User: The target is an HTH hxlR-type domain-containing protein from Actinomycetes.

Target sequence: MTRSRAHDPNVCGVTAAIAVIDGKWKTGVLWLLESGPQRPGELRRKLPGLSEKVLTQALREMVEDGLVHREVHDVLPLKTVYSLTDFGRELSELLGPLSDWGHRRLERLAAS

Starting minibinder sequence: SVRAEVLRRLRNSPEKIESVKEDGPASLEITVADLFLEANGGRPPSDAELDALLVEALEVVRAA

Predicted starting complex, target first:
């Protein structure tokens, strides 16, 4: 399917939520921002293997999706700080129990 | 100096300059921080070092 419709009975909130964290880096960004606002260079260093292009694209998408707030200090030095919005923090908190469930799944696999 | 080396590498990287022009100040900061790490043996810049360097780096991008 190329898109979903507003009246499609198969569109569900879980599918919508997963779409905004699609890709392995966005959950990492949410987790890092739980500790407070961070500069993009800090995020880059804390996500090893993440390229500049992938990080800037992920941050742009998360701002567009209302999860992250971008503050630009346009008085020199020109710098950017990212923080969670209230909506982004809500999603981040929901990921905690999901992560706990995931760890239990991994433990079950290791025991079999 | 590490600062001078970072600015030299940036000037000589037209692809990095174009990426900063397209993606804005976050791209500039990441690019400058990465260059600093490369030039300074893997030690990241302090906030003060980064802030000062970003002023000069922005001028490099705007002049290109």
């Amino acid at each position: 399917m190329t898109r979903s419709r507003a009246h499609d009975p198969n569109v569900c909130g879980v599918t919508a939520a997963i779409a905004v964290i699609d890709g392995k880096w966005k959950t990492g960004v949410l987790w890092l921002l739980e500790s407070g606002p961070q500069r993009p260079g800090e995020l880059r260093r804390k996500l090893p293997g993440l390229s500049e292009k992938v990080l800037t694209q992920a941050l742009r998408e998360m701002v567009e999706d209302g999860l992250v707030h971008r503050e630009v200090h346009d008085v020199l030095p020109l710098k950017t700080v990212y923080s969670l919005t209230d909506f982004g923090r809500e999603l981040s908190e929901l990921l905690g129990p999901l992560s706990d469930w995931g760890h239990r799944r991994l433990e079950r696999l290791a025991a079999s | 100096s590490v600062r001078a080396e970072v600015l030299r590498r940036l000037r000589n990287s037209p692809e990095k300059i174009e990426s900063v022009k397209e993606d804005g100040p976050a791209s500039l900061e990441i690019t400058v921080a990465d260059l600093f790490l490369e030039a300074n043996g893997g030690r990241p810049p302090s906030d003060a070092e980064l802030d000062a360097l970003l002023v000069e780096a922005l001028e490099v991008v705007r002049a290109a």

Every structure and binding outcome here is computed rather than measured.

What happens with the binder mutations Leu37Lys and Asp51Ser?

Expert: Leu37 has no steady target contact, while Asp51 forms a salt bridge with target Arg39 and rests against Pro77. Predicted binding is greatly reduced, and the mutant has no reliable pose. Losing the charge pair may matter, but the mutations cannot be judged separately.

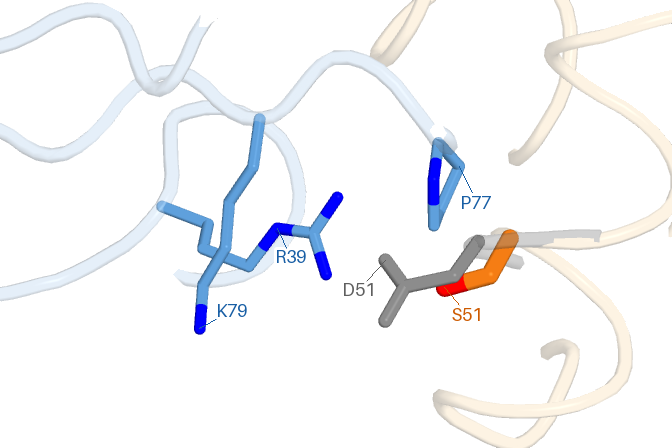
Asp51Ser near target Arg39, Pro77 and Lys79, with the old side chain gray, the new one orange and target residues blue. Each close-up shows one of several predicted models, with close polar atoms joined by dashes; a bond that most other predictions lack is treated as absent in the text.

User: Keeping the start as the parent sequence, what about Glu29Arg?

Expert: Glu29 lies along target Arg39, Pro40 and Gly41, pairing with the arginine and hydrogen bonding to the glycine backbone. The predicted effect is strongly negative. No dependable complex emerges, probably because a positive side chain repels Arg39 and cannot accept that hydrogen bond.

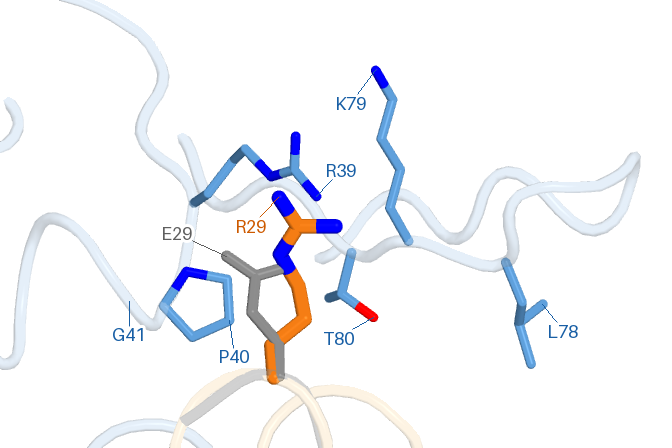
Glu29Arg overlaid on the parent pose, beside target Arg39, Pro40 and Gly41.

User: How does Ala26Leu fare?

Expert: Ala26 sits against target Pro40 and Tyr82. The mutant is expected to be a weaker binder. Its placement is uncertain, though leucine's branched shape may suit this spot poorly.

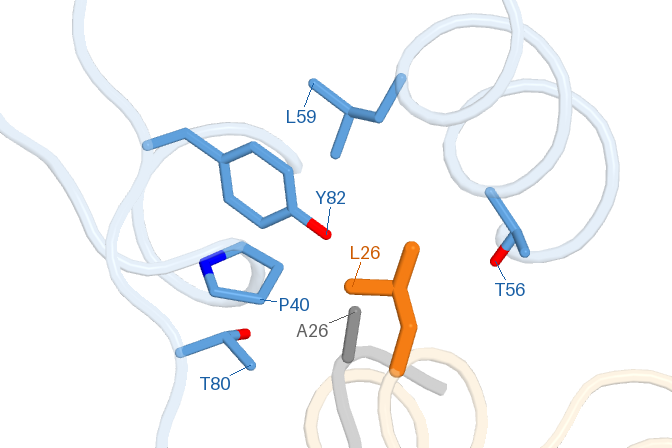
Ala26Leu among target Pro40, Thr56, Leu59 and Tyr82.

User: And Glu29Thr with Ile30Trp?

Expert: Glu29 engages target Arg39 and Gly41, and Ile30 nestles among target Pro40, Arg44, Glu52 and Leu55. Predicted binding is sharply reduced, with no convincing pose. Threonine lacks the negative charge and tryptophan may be too bulky, so either could be responsible.

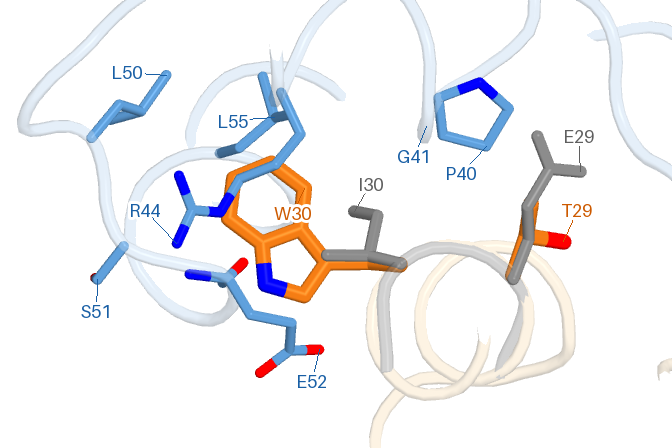
Glu29Thr and Ile30Trp overlaid on the parent pose, near target Pro40, Gly41, Arg44 and Glu52.

User: What do Glu22Trp and Pro44Gly do?

Expert: Glu22 makes a salt bridge to target Lys53, and Pro44, in a binder loop, touches target Arg45. The predicted effect is negative. The new contacts are unresolved, but a lost charge pair or a floppier loop could explain the result.

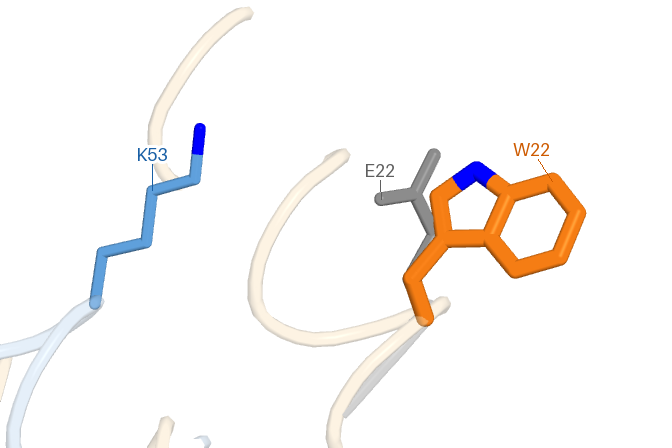
Glu22Trp beside target Lys53.

User: What about Glu29Tyr and Ile30His?

Expert: Both original residues touch target Pro40, with Glu29 also reaching Arg39 and Ile30 reaching Leu55. This mutant is expected to be a much weaker binder. It cannot be placed reliably, and the rings are plausibly poor substitutes for an acid and a compact hydrophobic group.

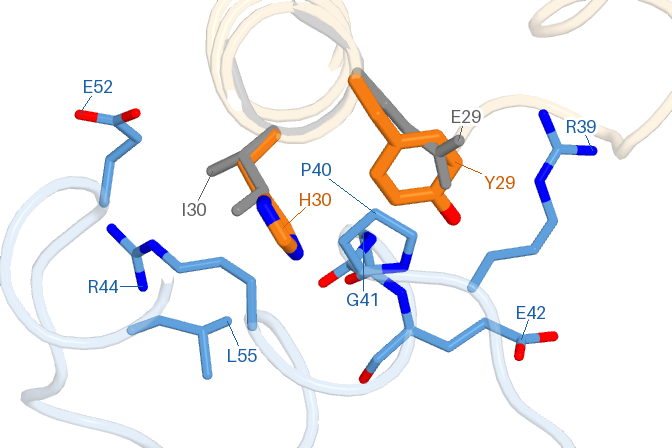
Glu29Tyr and Ile30His overlaid on the parent pose, near target Arg39, Pro40, Arg44 and Leu55.

User: And Ile30Ser with Val55Leu?

Expert: Ile30 covers the patch around target Pro40 and Leu55, while Val55, in the binder's fourth helix, meets target Pro77. Predicted binding is greatly reduced, and no clear pose remains. Small, polar serine probably leaves the patch unfilled, although Val55Leu may contribute.

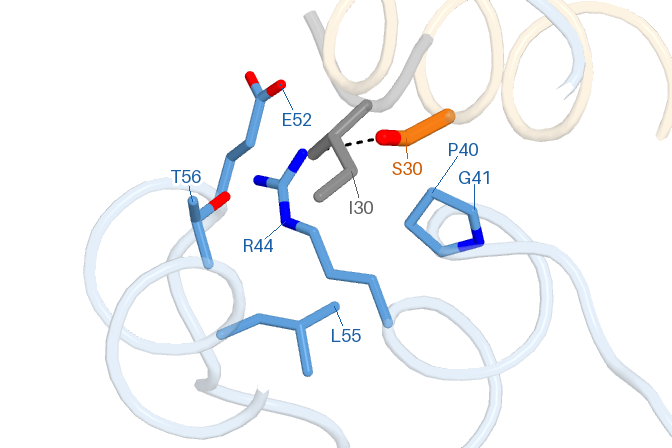
Ile30Ser among target Pro40, Arg44, Glu52 and Leu55.

User: How about Glu22Gln and Asp51Leu?

Expert: Glu22 pairs with target Lys53, and Asp51 with target Arg39. The predicted effect is strongly negative. There is no trustworthy complex to inspect, but removing acids that face positive residues is a likely cause. The starting design remains the parent sequence.

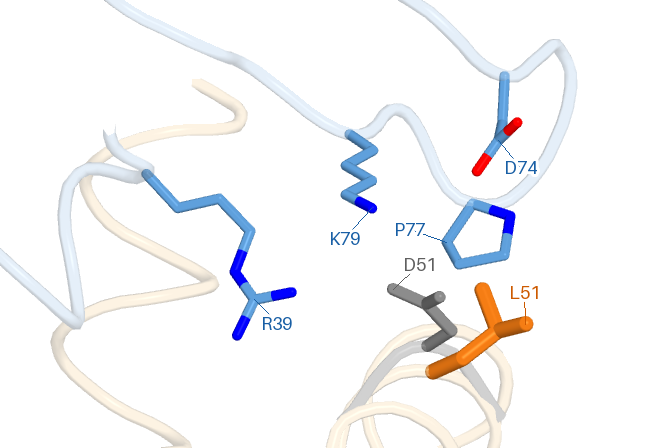
Asp51Leu near target Arg39, Asp74, Pro77 and Lys79.

User: What does Ser27Ala do?

Expert: Ser27, in the binder's third helix, hydrogen bonds to target Glu52. Predicted binding is improved, and this mutant becomes the parent sequence. Ala27 now rests against Glu52. Alanine favors helices more than serine does, which may outweigh a hydrogen bond that water could equally supply.

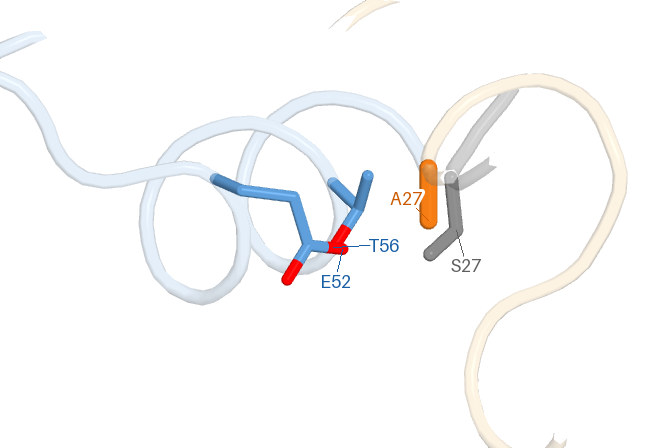
Ser27Ala beside target Glu52 and Thr56.

User: What about Pro25Ala with Glu29Asp?

Expert: Pro25 only grazes target Leu78 and Thr80, while Glu29 holds target Arg39 and the Gly41 backbone. The mutant is expected to be a much stronger binder, and both mutations join the parent sequence.

Ala25 settles against Leu78, and Asp29 keeps the salt bridge, the hydrogen bond and contact with target Pro40. In the binder's fourth helix, Leu50 now meets target Arg39, Asp51 meets target Leu76, and Leu54 shifts from target Pro77 to Leu78. A shorter acid may draw the binder closer, or removing proline may let it seat better, so neither mutation earns sole credit.

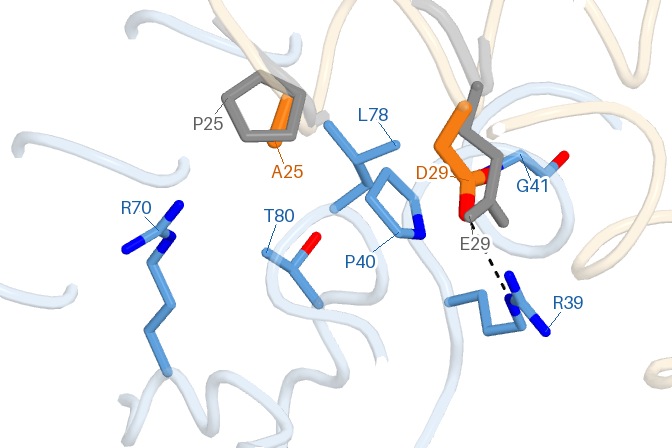
Pro25Ala and Glu29Asp with target Arg39, Pro40, Gly41 and Leu78.

User: How do Asp23Pro and Ala33Val fare?

Expert: Asp23 pairs with target Lys53, close to the like-charged Glu52, and Ala33 just brushes target Gly41. Predicted binding is sharply reduced, leaving no credible pose. Proline removes the charge and may distort the binder's second helix, while valine could crowd Gly41.

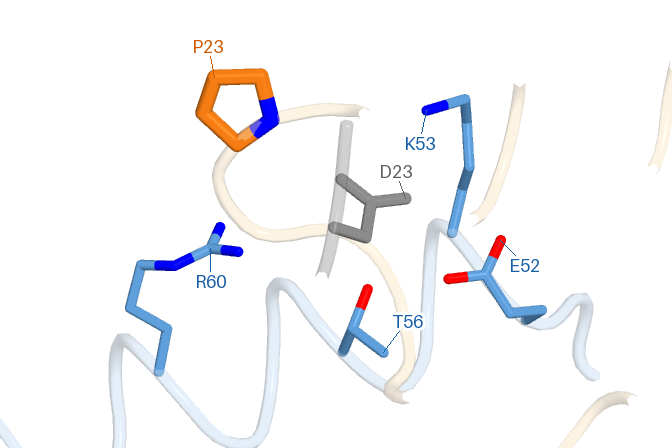
Asp23Pro overlaid on the parent pose, near target Glu52, Lys53 and Arg60.

User: And Asp29Ile with Leu50Tyr?

Expert: Asp29 links to target Arg39 and Gly41, and Leu50 leans on the same arginine. The predicted effect is strongly negative. The binder's position is unresolved, but isoleucine can make neither of aspartate's polar interactions, which is a likely cost. The tyrosine may add to it.

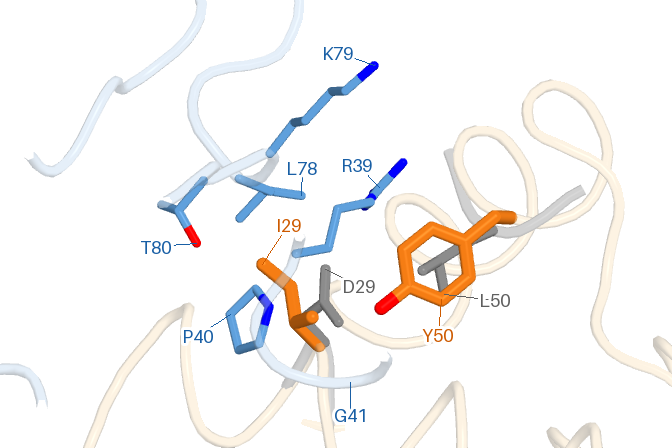
Asp29Ile and Leu50Tyr overlaid on the parent pose, near target Arg39, Pro40, Gly41 and Leu78.

User: What happens with Ala26Glu and Asp34Leu?

Expert: Ala26 touches target Pro40, and Asp34 forms a salt bridge with target Arg44. Predicted binding is essentially unchanged, so the parent sequence stays. Glu26 pairs with target Arg70 and hydrogen bonds to Thr80 and Tyr82, while Leu34 lies against Arg44 without the charge attraction. The fourth helix also trades contacts with target Leu76 and Leu78 for Pro77. Gains and losses may cancel.

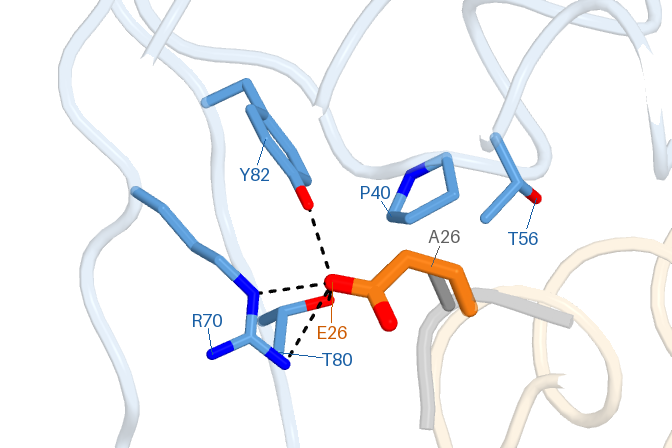
Ala26Glu among target Pro40, Arg70, Thr80 and Tyr82.

User: What about Ala33Asp alone?

Expert: Ala33 makes only glancing contact with target Gly41. The predicted effect is neutral, and the mutation is not kept. Asp33 sits against Gly41 and forms a salt bridge with target Arg45, perhaps gaining only enough to repay the cost of shedding water.

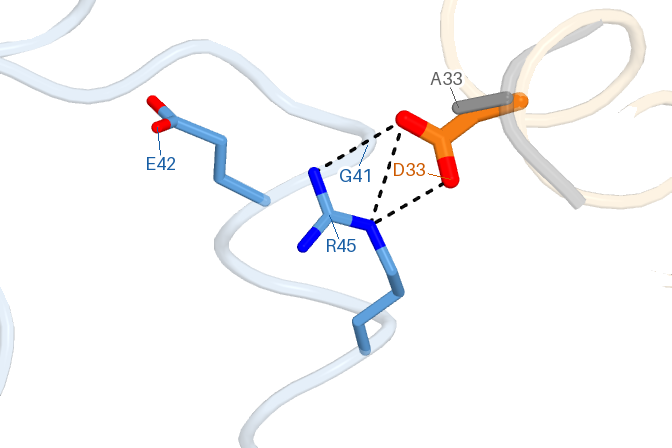
Ala33Asp beside target Gly41, Glu42 and Arg45.

User: And Ala25Thr with Leu58Tyr?

Expert: Both original residues rest on target Leu78. Predicted binding is about the same, and neither mutation is carried forward. Both replacements retain that contact, and Thr25 adds a hydrogen bond to target Arg70. This area seems to tolerate some variety while Leu78 stays covered.

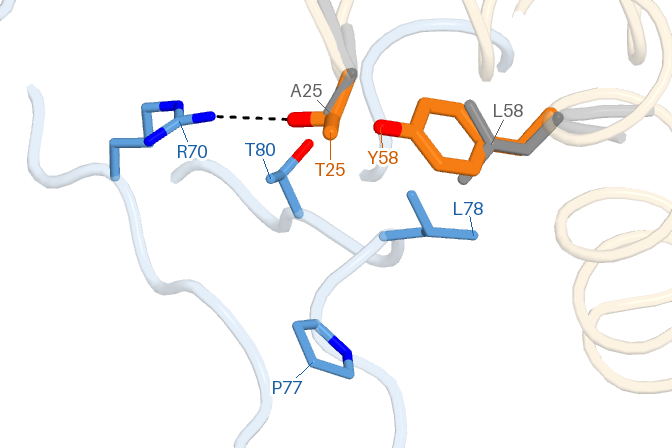
Ala25Thr and Leu58Tyr near target Arg70, Pro77, Leu78 and Thr80.

User: What does Ala26Leu do in the current parent sequence?

Expert: Here Ala26 contacts target Pro40. The mutant is expected to be a weaker binder. Leu26 keeps that contact and also reaches target Thr56, Leu59 and Tyr82, so the contacts do not explain the decline. Accommodating its branched end might introduce strain.

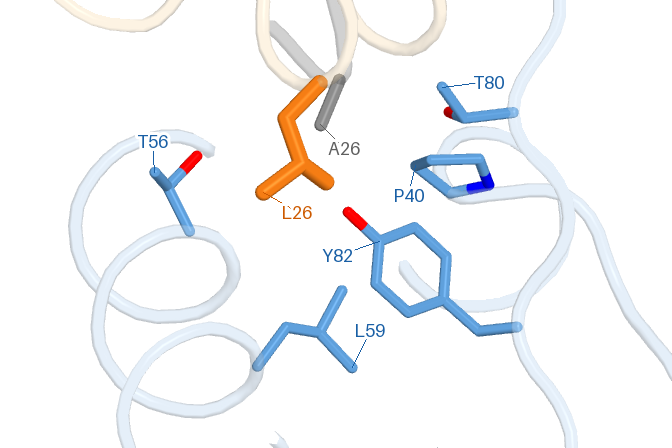
Ala26Leu with target Pro40, Thr56, Leu59 and Tyr82.

User: How about Ala26Pro and Thr31Ile?

Expert: Ala26 lies against target Pro40, while Thr31 has no consistent partner. Predicted binding is improved, and both mutations are kept. Pro26 touches target Pro40 and Arg70, and Ile31 meets target Glu52. Proline may stiffen the start of the third helix while isoleucine extends the packing, but their contributions are not separated.

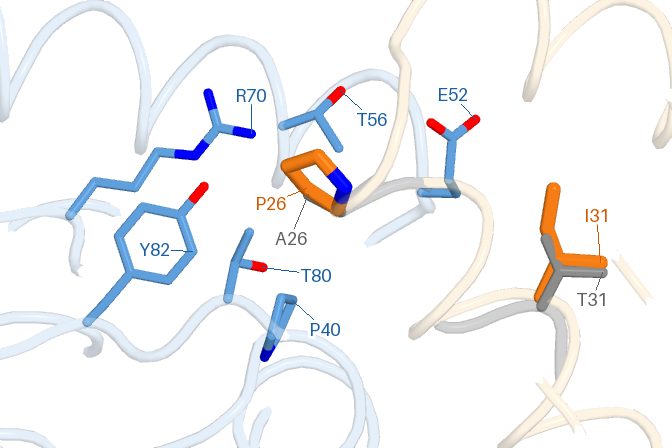
Ala26Pro and Thr31Ile near target Pro40, Glu52 and Arg70.

User: Which design ranks highest overall?

Expert: The one carrying Pro25Ala, Ala26Pro, Ser27Ala, Glu29Asp and Thr31Ile. Its interface is confidently modelled, and it is expected to be a much stronger binder than the start.

Its sequence: SVRAEVLRRLRNSPEKIESVKEDGAPALDIIVADLFLEANGGRPPSDAELDALLVEALEVVRAA

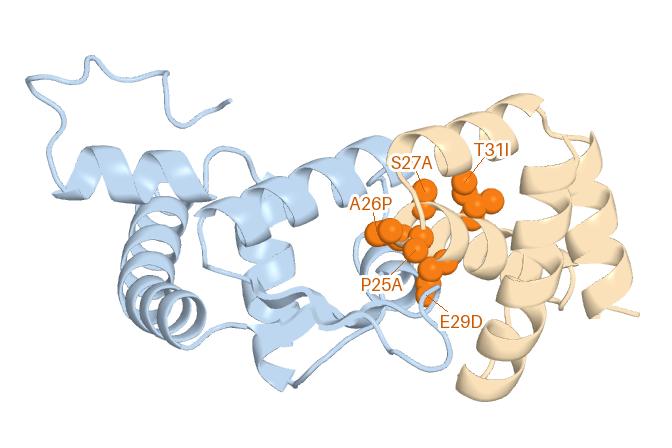
The final complex, with the target pale blue, the binder pale orange and side chains that differ from the start as orange spheres.

User: What does this target want from a binder?

Expert: The predictions favor a closely fitting third helix, with acids placed to meet a largely positive target surface. At the center, binder position 29 suits an acid that reaches target Arg39 and the Gly41 backbone, with aspartate in the best design. Position 30 suits isoleucine, against target Pro40 and Leu55. Aromatic or small polar replacements there fare badly, though each comes with a second mutation.

Around this center, the favored design has alanine at binder positions 25 and 27, proline at 26 and isoleucine at 31. Binder Leu54 and Leu58 cover target Leu78, and binder Leu50 leans on target Arg39. The acids at binder positions 22, 23 and 51 appear worth keeping, as between them they pair with target Lys53, Arg60, Arg39 and Lys79, although that evidence also comes from double mutants.

The predictions argue against a positive or uncharged residue at binder position 29, leucine at 26, and proline at 23 combined with valine at 33. They also caution against adding contacts for their own sake, since mutants with new polar links to target Arg45 or Arg70 leave predicted binding unchanged.